A minibinder for the bacterial ribonuclease P protein

Arginine is the signature residue of this site on the protein component of bacterial ribonuclease P. Its long, positively charged side chain recurs along a helix and in a nearby loop. The binder has 64 residues, with two helices joined by a loop. Every structure and binding effect here is a computed estimate that only experiment could confirm.

Target sequence: MRFRPEQHLRRQDEIRVVRTEGRRFDARSFTAWWRPIPADPVTPRSLPRACVIASTAAVGNAVHRNRAKRRLRELFRAHQKQLPAQCDYLLIARAAMTQRPFPELEKNFLAACTQISAAVAKLPHG

Starting binder: QEEENPGALISPEELQALAEIFDRFEQYGEENVGDEDYEIFYRVKVAFEAILDELDLALEAAAQ

Predicted starting complex, target first:
């Protein structure tokens, strides 16, 4: 079990905060919103949290939406160690998630990991 | 013709219906299931999604 329940970002207020206060990266086959989370010594994090979205407008019917979400969740599951753990992520599929070969989608995901990690490394520490 | 996909357990129309039900199930559960029940909901969601994935792949393979 690589994508644990506690890694699922599901509270609407938390999802909204990622969208409104987070930063956006266009990964071509999906959009990544990400937001640094203050360290919490009571509930420390070793793994990132994510919410994966596929809309009808962007992806199509339910079969296509489920396929897009499945592929994007698998990429997150497989590469989560390359994402900063002290962040929340909102990953929004585009049509390419159902249309392009998986190696191309993986390349897009890894580029996002590289860019987000670089951006986090540049953040001021208090 | 009567036999469109002899290797599949369900039709494309049935898969579409199951996917619609799953979408509603997932949305409702993520928005409404409380923390104490979330682990059970999550396990059911993962199992349901895996079944849909297997059916989708089977229909794709049989159509080739």
């Amino acid at each position: 079990m690589r994508f644990r329940p506690e890694q699922h970002l599901r509270r609407q207020d938390e999802i909204r905060v990622v969208r409104t206060e987070g930063r956006r990266f266009d990964a071509r086959s999906f959009t990544a919103w990400w937001r640094p989370i203050p360290a919490d010594p009571v509930t420390p994090r070793s793994l990132p949290r994510a919410c994966v979205i596929a809309s009808t407008a962007a992806v199509g019917n339910a079969v296509h939406r489920n396929r897009a979400k499945r592929r994007l969740r698998e990429l997150f599951r497989a590469h989560q160690k390359q994402l900063p753990a002290q962040c929340d992520y909102l990953l929004i599929a585009r049509a390419a998630m159902t249309q392009r070969p998986f190696p191309e989608l993986e390349k897009n995901f890894l580029a996002a990991c590289t860019q987000i990690s670089a951006a986090v490394a540049k953040l001021p520490h208090g | 013709q009567e036999e469109e996909n002899p290797g599949a357990l369900i039709s494309p129309e049935e898969l579409q219906a199951l996917a619609e039900i799953f979408d509603r199930f997932e949305q409702y559960g993520e928005e409404n299931v409380g923390d104490e029940d979330y682990e059970i909901f999550y396990r059911v969601k993962v199992a349901f999604e895996a079944i849909l994935d297997e059916l989708d792949l089977a229909l794709e393979a049989a159509a080739q």

Each round makes substitutions in the best binder so far, called the reference, and is compared with it.

Problem: What does p.Ala19Gly + p.Asp56Gln, one substitution in each helix, do to the starting binder?

Solution: Computed binding goes down, and no reliable placement emerges. Ala19 rests on target Ala62 and Val63, while Asp56 forms a salt bridge with target Arg67. Glycine removes a packing methyl and tends to loosen helices, and glutamine removes a charge, so either could be responsible.

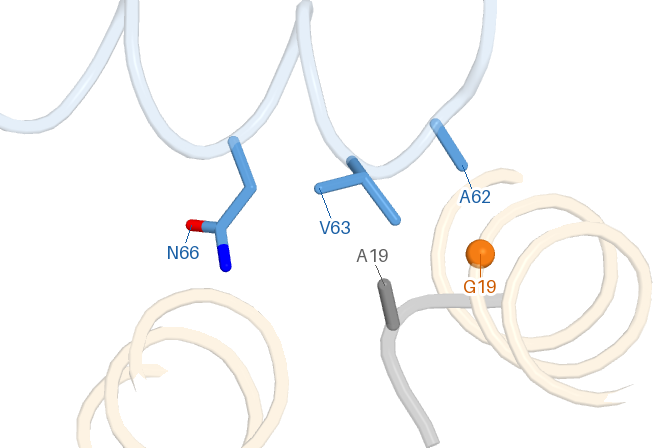
Here p.Ala19Gly is shown with Ala62, Val63 and Asn66, with old side chains gray, new ones orange and target residues blue throughout the close-ups. Throughout, dashed lines are the polar contacts of just the one model drawn; only those that persist from model to model count as bonds in the text.

Problem: How does p.Gln16Glu + p.Tyr38Trp, again spanning both helices, fare?

Solution: Computed binding goes up sharply, making this the reference. Gln16 merely leans on target Asn61, whereas Glu16 also hydrogen-bonds to it and reaches Val63. Trp38 keeps the tyrosine's packing on target Pro5 and Arg10, adds His8 and hydrogen-bonds to the Pro5 backbone, though binder Glu30 stops packing on His8. The broader ring and the added acid may both help.

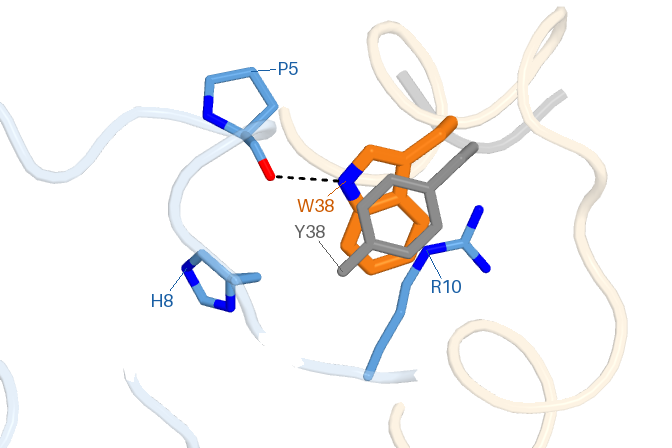
The substitution p.Tyr38Trp appears with target Pro5, His8 and Arg10.

Problem: What follows from p.Leu15Met + p.Glu31Ala, in the first helix and the loop?

Solution: Computed binding holds about level, and the reference stays. Met15 only grazes target Val63, where leucine packs, and Ala31 gives up a faint touch on target Gln12. Neither contact seems to matter much.

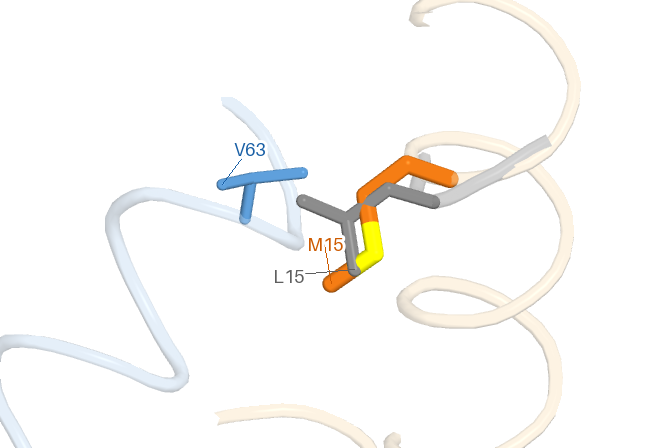
Target Val63 is drawn beside p.Leu15Met.

Problem: What if two helical acids become aromatic, with p.Glu20Tyr + p.Asp53Tyr?

Solution: Computed binding goes down steeply, with no dependable pose. In the reference, Glu20 pairs with target Arg65 and Asp53 with target Arg70. Tyrosine cancels those charge pairs and adds bulk that may not fit.

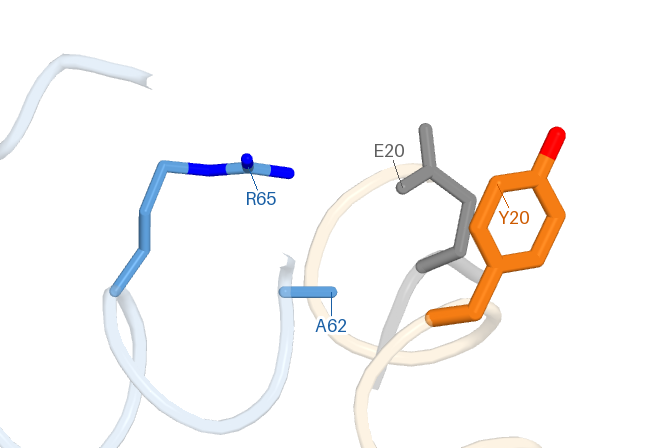
This view shows p.Glu20Tyr with target Ala62 and Arg65.

Problem: Where does p.Glu20Met + p.Val33Ala + p.Tyr42Arg, spread over both helices and the loop, lead?

Solution: Computed binding goes far down, and the placement is uncertain. Met20 cannot replace the salt bridge to target Arg65. Tyr42 bonds to the target's Phe3 backbone and lies against Arg4, Pro5 and His8, where another arginine might be repelled. Val33 binds target Arg10 through its backbone, which alanine retains.

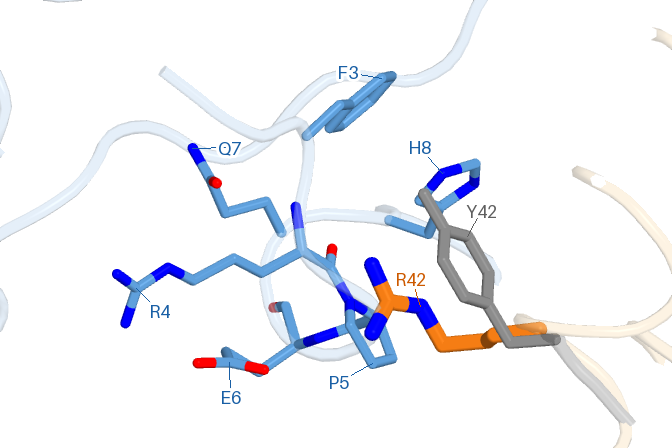
Laid onto the earlier pose, p.Tyr42Arg is shown with target residues Phe3 through His8.

Problem: What comes of p.Gly29Thr in the loop + p.Asp53Asn in the second helix?

Solution: Computed binding is essentially unchanged, so neither is kept. Thr29, like glycine, just brushes target Arg10. Asn53 trades the salt bridge to target Arg70 for a hydrogen bond and keeps its packing, suggesting that a small neutral amide suffices in this pose.

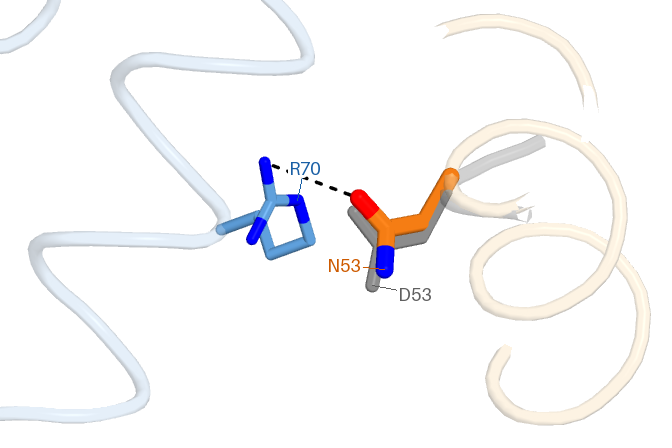
Target Arg70 accompanies p.Asp53Asn.

Problem: And p.Tyr42His + p.Asp53Asn, both in the second helix?

Solution: Down goes computed binding. Asn53 behaves as before, but His42 keeps only target Pro5, losing the Phe3 backbone bond and the packing on Arg4 and His8. Since the previous round tolerates Asn53, suspicion falls on those lost contacts, at least in this pose.

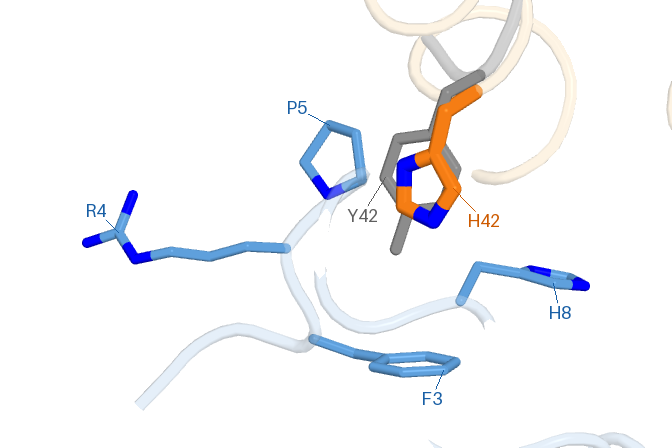
Here p.Tyr42His is seen with target Phe3, Arg4, Pro5 and His8.

Problem: What happens with p.Glu31Asp + p.Asp35His, in the loop and just beyond it?

Solution: Computed binding goes up, and this becomes the reference. The binder shifts. Where Glu31 hardly meets target Gln12, Asp31 packs on Arg11 and Gln12 and bonds to the backbones of Gln12 and Asp13, despite the latter's like charge. His35 gives up the salt bridge to target Arg10. Binder Glu16 gains one to target Arg65, while Leu15 and Ala19 leave target Val63. The benefit may belong to the whole rearrangement.

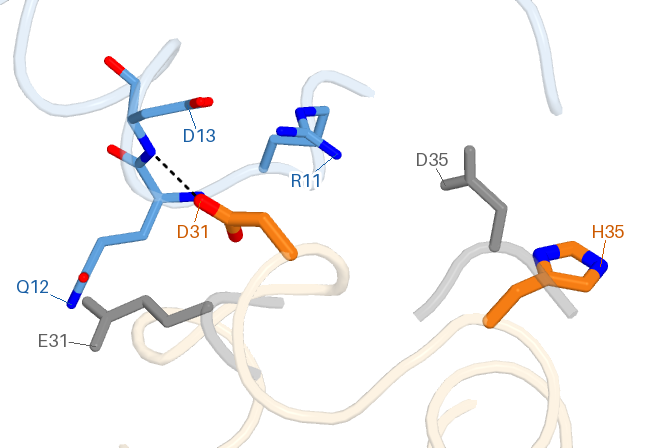
With the old binder laid onto the new pose, p.Glu31Asp + p.Asp35His appears with target Arg11, Gln12 and Asp13.

Problem: How is the helical trio p.Ala19Asn + p.Asp37Glu + p.Asp56Glu received?

Solution: Computed binding goes down heavily, leaving no trustworthy pose. Ala19 sits on target Ala62, Asp37 has no lasting contact, and Asp56 pairs with target Arg67 and Arg70. Net charge is preserved, but every side chain grows, so fit may be the trouble.

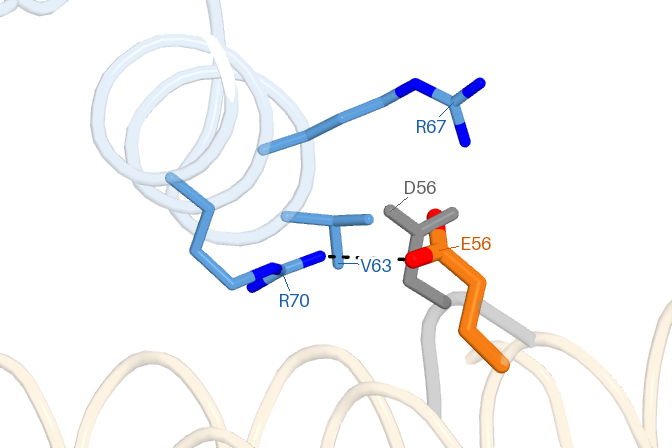
Target Val63, Arg67 and Arg70 are drawn around p.Asp56Glu.

Problem: What about p.Ala19Leu + p.Glu30Asp + p.Val46Ile, in both helices and the loop?

Solution: Computed binding goes down a long way. Leu19 extends its packing from target Ala62 to Val63 and Asn66, but the binder moves. The shorter Asp30 loses Glu30's backbone bond and packing with target Arg10, and binder Glu16 parts from target Arg65. Position 46 has no steady contact either way. The extra packing apparently cannot repay these losses.

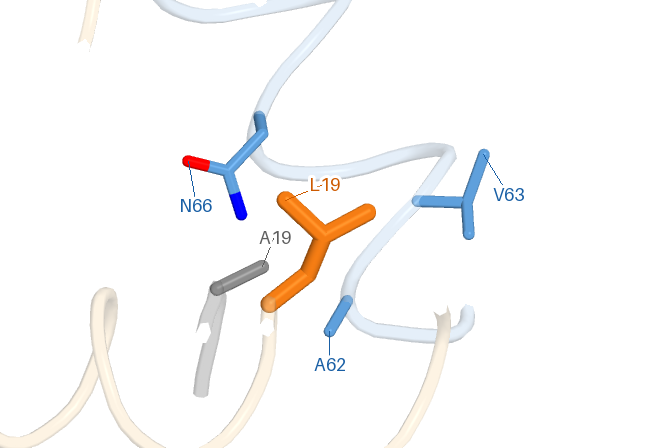
The old binder is laid onto the new pose to show p.Ala19Leu with target Ala62, Val63 and Asn66.

Problem: What results from p.Glu16Trp + p.Asp31Lys + p.Tyr42Asn, also in both helices and the loop?

Solution: Computed binding goes up, and all three pass into the reference. The pose moves again. Trp16 surrenders the salt bridge to target Arg65 but covers Ala62, Val63 and Asn66, while binder Glu20 takes over Arg65. Lys31 only skims target Gln12, and position 42 moves from target His8 to Arg10. A broad ring plausibly suits that mostly nonpolar patch, though its share is not isolated.

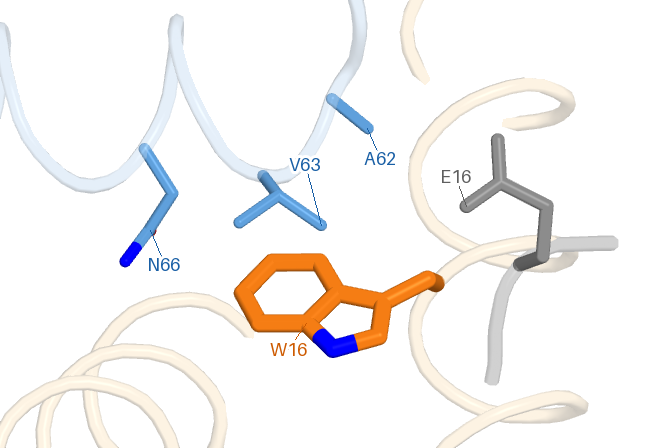
Target Ala62, Val63 and Asn66 appear with p.Glu16Trp, the old binder laid onto the new pose.

Problem: Which way does p.Trp16Gln + p.Trp38Tyr + p.Glu49Gln, all within helices, move things?

Solution: Computed binding goes sharply down. Gln16 keeps only target Val63. Tyr38 loses the tryptophan's hold on target Gln12 and the Arg10 backbone. Gln49 exchanges salt bridges to target Lys69 and Arg73 for a hydrogen bond to Asn66 and packing on Arg73. Binder Glu20 and Glu30 lose their salt bridges too, so the damage looks widespread.

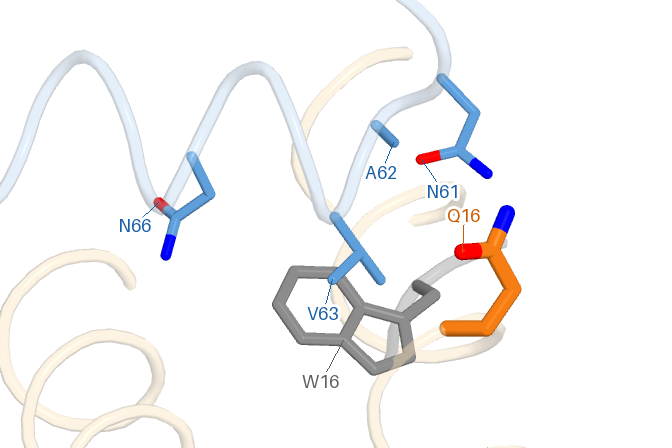
This close-up shows p.Trp16Gln with target Asn61, Ala62, Val63 and Asn66.

Problem: What does adding a ring to each helix, p.Glu26Tyr + p.Leu52Phe, do?

Solution: Computed binding goes down greatly, without a credible pose. Leu52 packs on target Asn66, where phenylalanine may be too bulky. Glu26 has no steady partner, so contacts cannot explain any cost there.

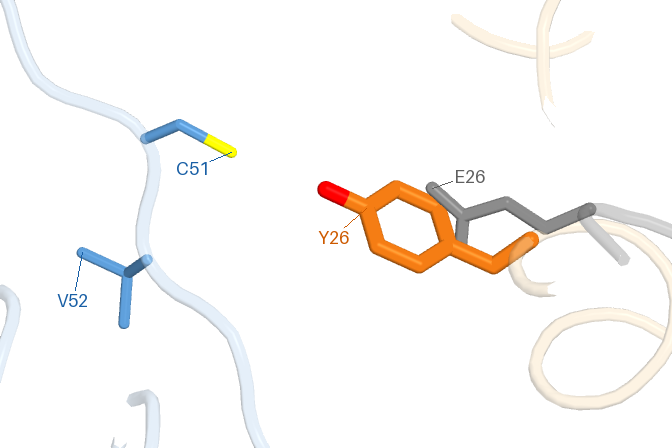
On the earlier pose, p.Glu26Tyr is drawn with target Cys51 and Val52.

Problem: How does p.Leu57Ile + p.Glu60Met, late in the second helix, turn out?

Solution: Computed binding goes far down, and the arrangement is unresolved. Leu57 lies against target Arg70, and Glu60 pairs with Arg67, Arg70 and Arg71. Methionine offers that cluster no charge, although isoleucine's different branching could also hurt.

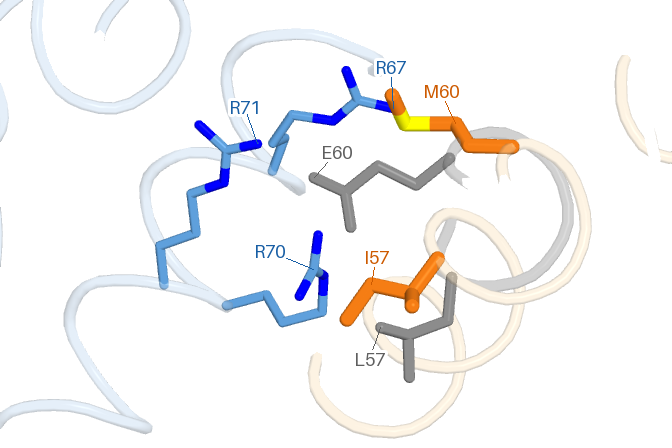
Laid onto the earlier pose, p.Leu57Ile + p.Glu60Met is shown with target Arg67, Arg70 and Arg71.

Problem: What of p.Glu49Lys + p.Leu52Met + p.Glu60His, along the same helix?

Solution: Computed binding goes down steeply, with no convincing placement. Lysine brings positive charge where Glu49 meets target Lys69 and Arg73, and histidine removes the acid facing the arginine cluster. Charge is the likely cause, but Met52 also replaces the leucine on target Asn66.

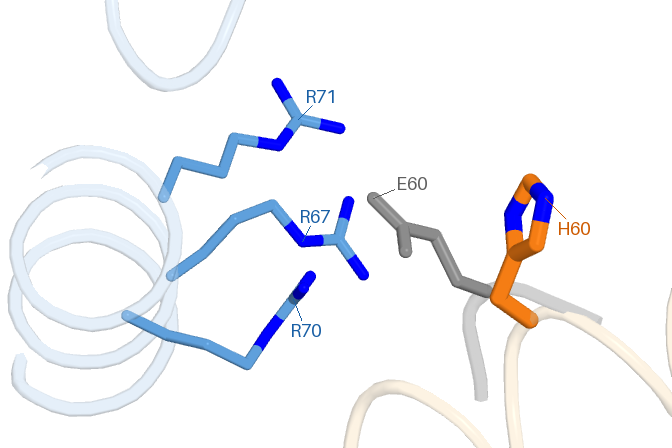
Target Arg67, Arg70 and Arg71 are drawn with p.Glu60His on the earlier pose.

Problem: What is the effect of p.Asp53Ser + p.Glu60Arg, also in that helix?

Solution: Again computed binding goes far down and no pose is secure. Asp53 now bonds to target Asn66 and pairs with Arg73, a charge pairing serine cannot supply. Binder Arg60 would probably repel the arginines that Glu60 attracts.

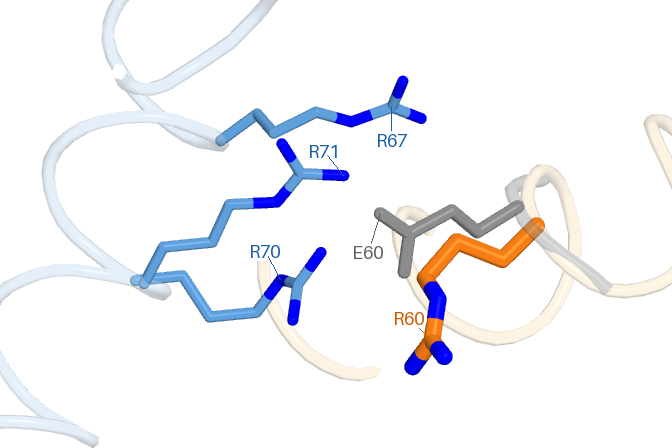
The earlier pose carries p.Glu60Arg, shown with target Arg67, Arg70 and Arg71.

Problem: How does the first helix respond to p.Trp16Glu + p.Asp23Ala?

Solution: Computed binding goes down severely, and the binder cannot be placed with confidence. The ring covering target Ala62, Val63 and Asn66 is gone, as is Asp23's salt bridge to target Arg65. Glu16 serves in earlier references, so its worth probably depends on its companions.

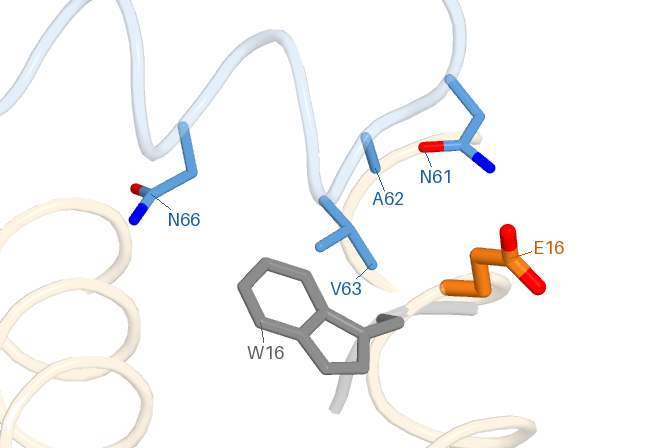
Here p.Trp16Glu is laid onto the earlier pose with target Asn61, Ala62, Val63 and Asn66.

The best design is the reference from round eleven, with a confident modelled interface and computed binding far above the start. It carries p.Gln16Trp + p.Glu31Lys + p.Asp35His + p.Tyr38Trp + p.Tyr42Asn.

Final binder: QEEENPGALISPEELWALAEIFDRFEQYGEKNVGHEDWEIFNRVKVAFEAILDELDLALEAAAQ

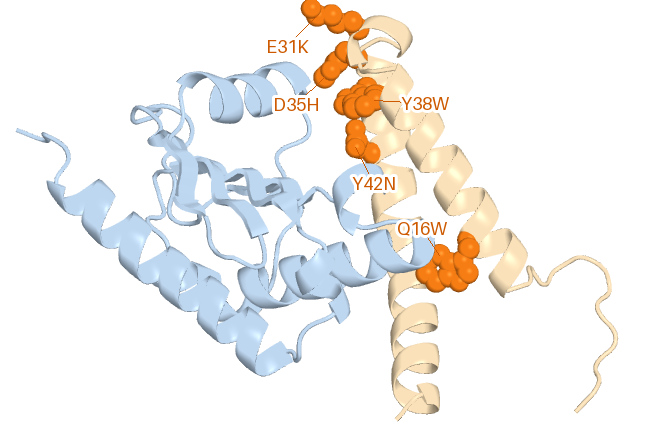
The whole complex shows the target in pale blue, the binder in pale orange and side chains that differ from the start as orange spheres.

What does this target want? The predictions favor acids facing its basic helix: binder Glu20 and Asp23 at Arg65, Glu49 at Lys69 and Arg73, Asp53 at Arg73, and Asp56 and Glu60 at the cluster around Arg67 and Arg70. Among these, binder Leu52 and Leu57 supply packing. They also favor a broad ring at each end, with Trp16 over target Ala62, Val63 and Asn66, and Trp38 at the target's Arg10 to Gln12 stretch, supported by binder Glu30, His35 and Asn42.

The predictions disfavor positive charge at binder positions 49 and 60, stripping the interface acids, rings at 20, 52 or 53, and replacing Ala19, whereas position 31 appears permissive. Because the substitutions always come in groups, these preferences remain inferences.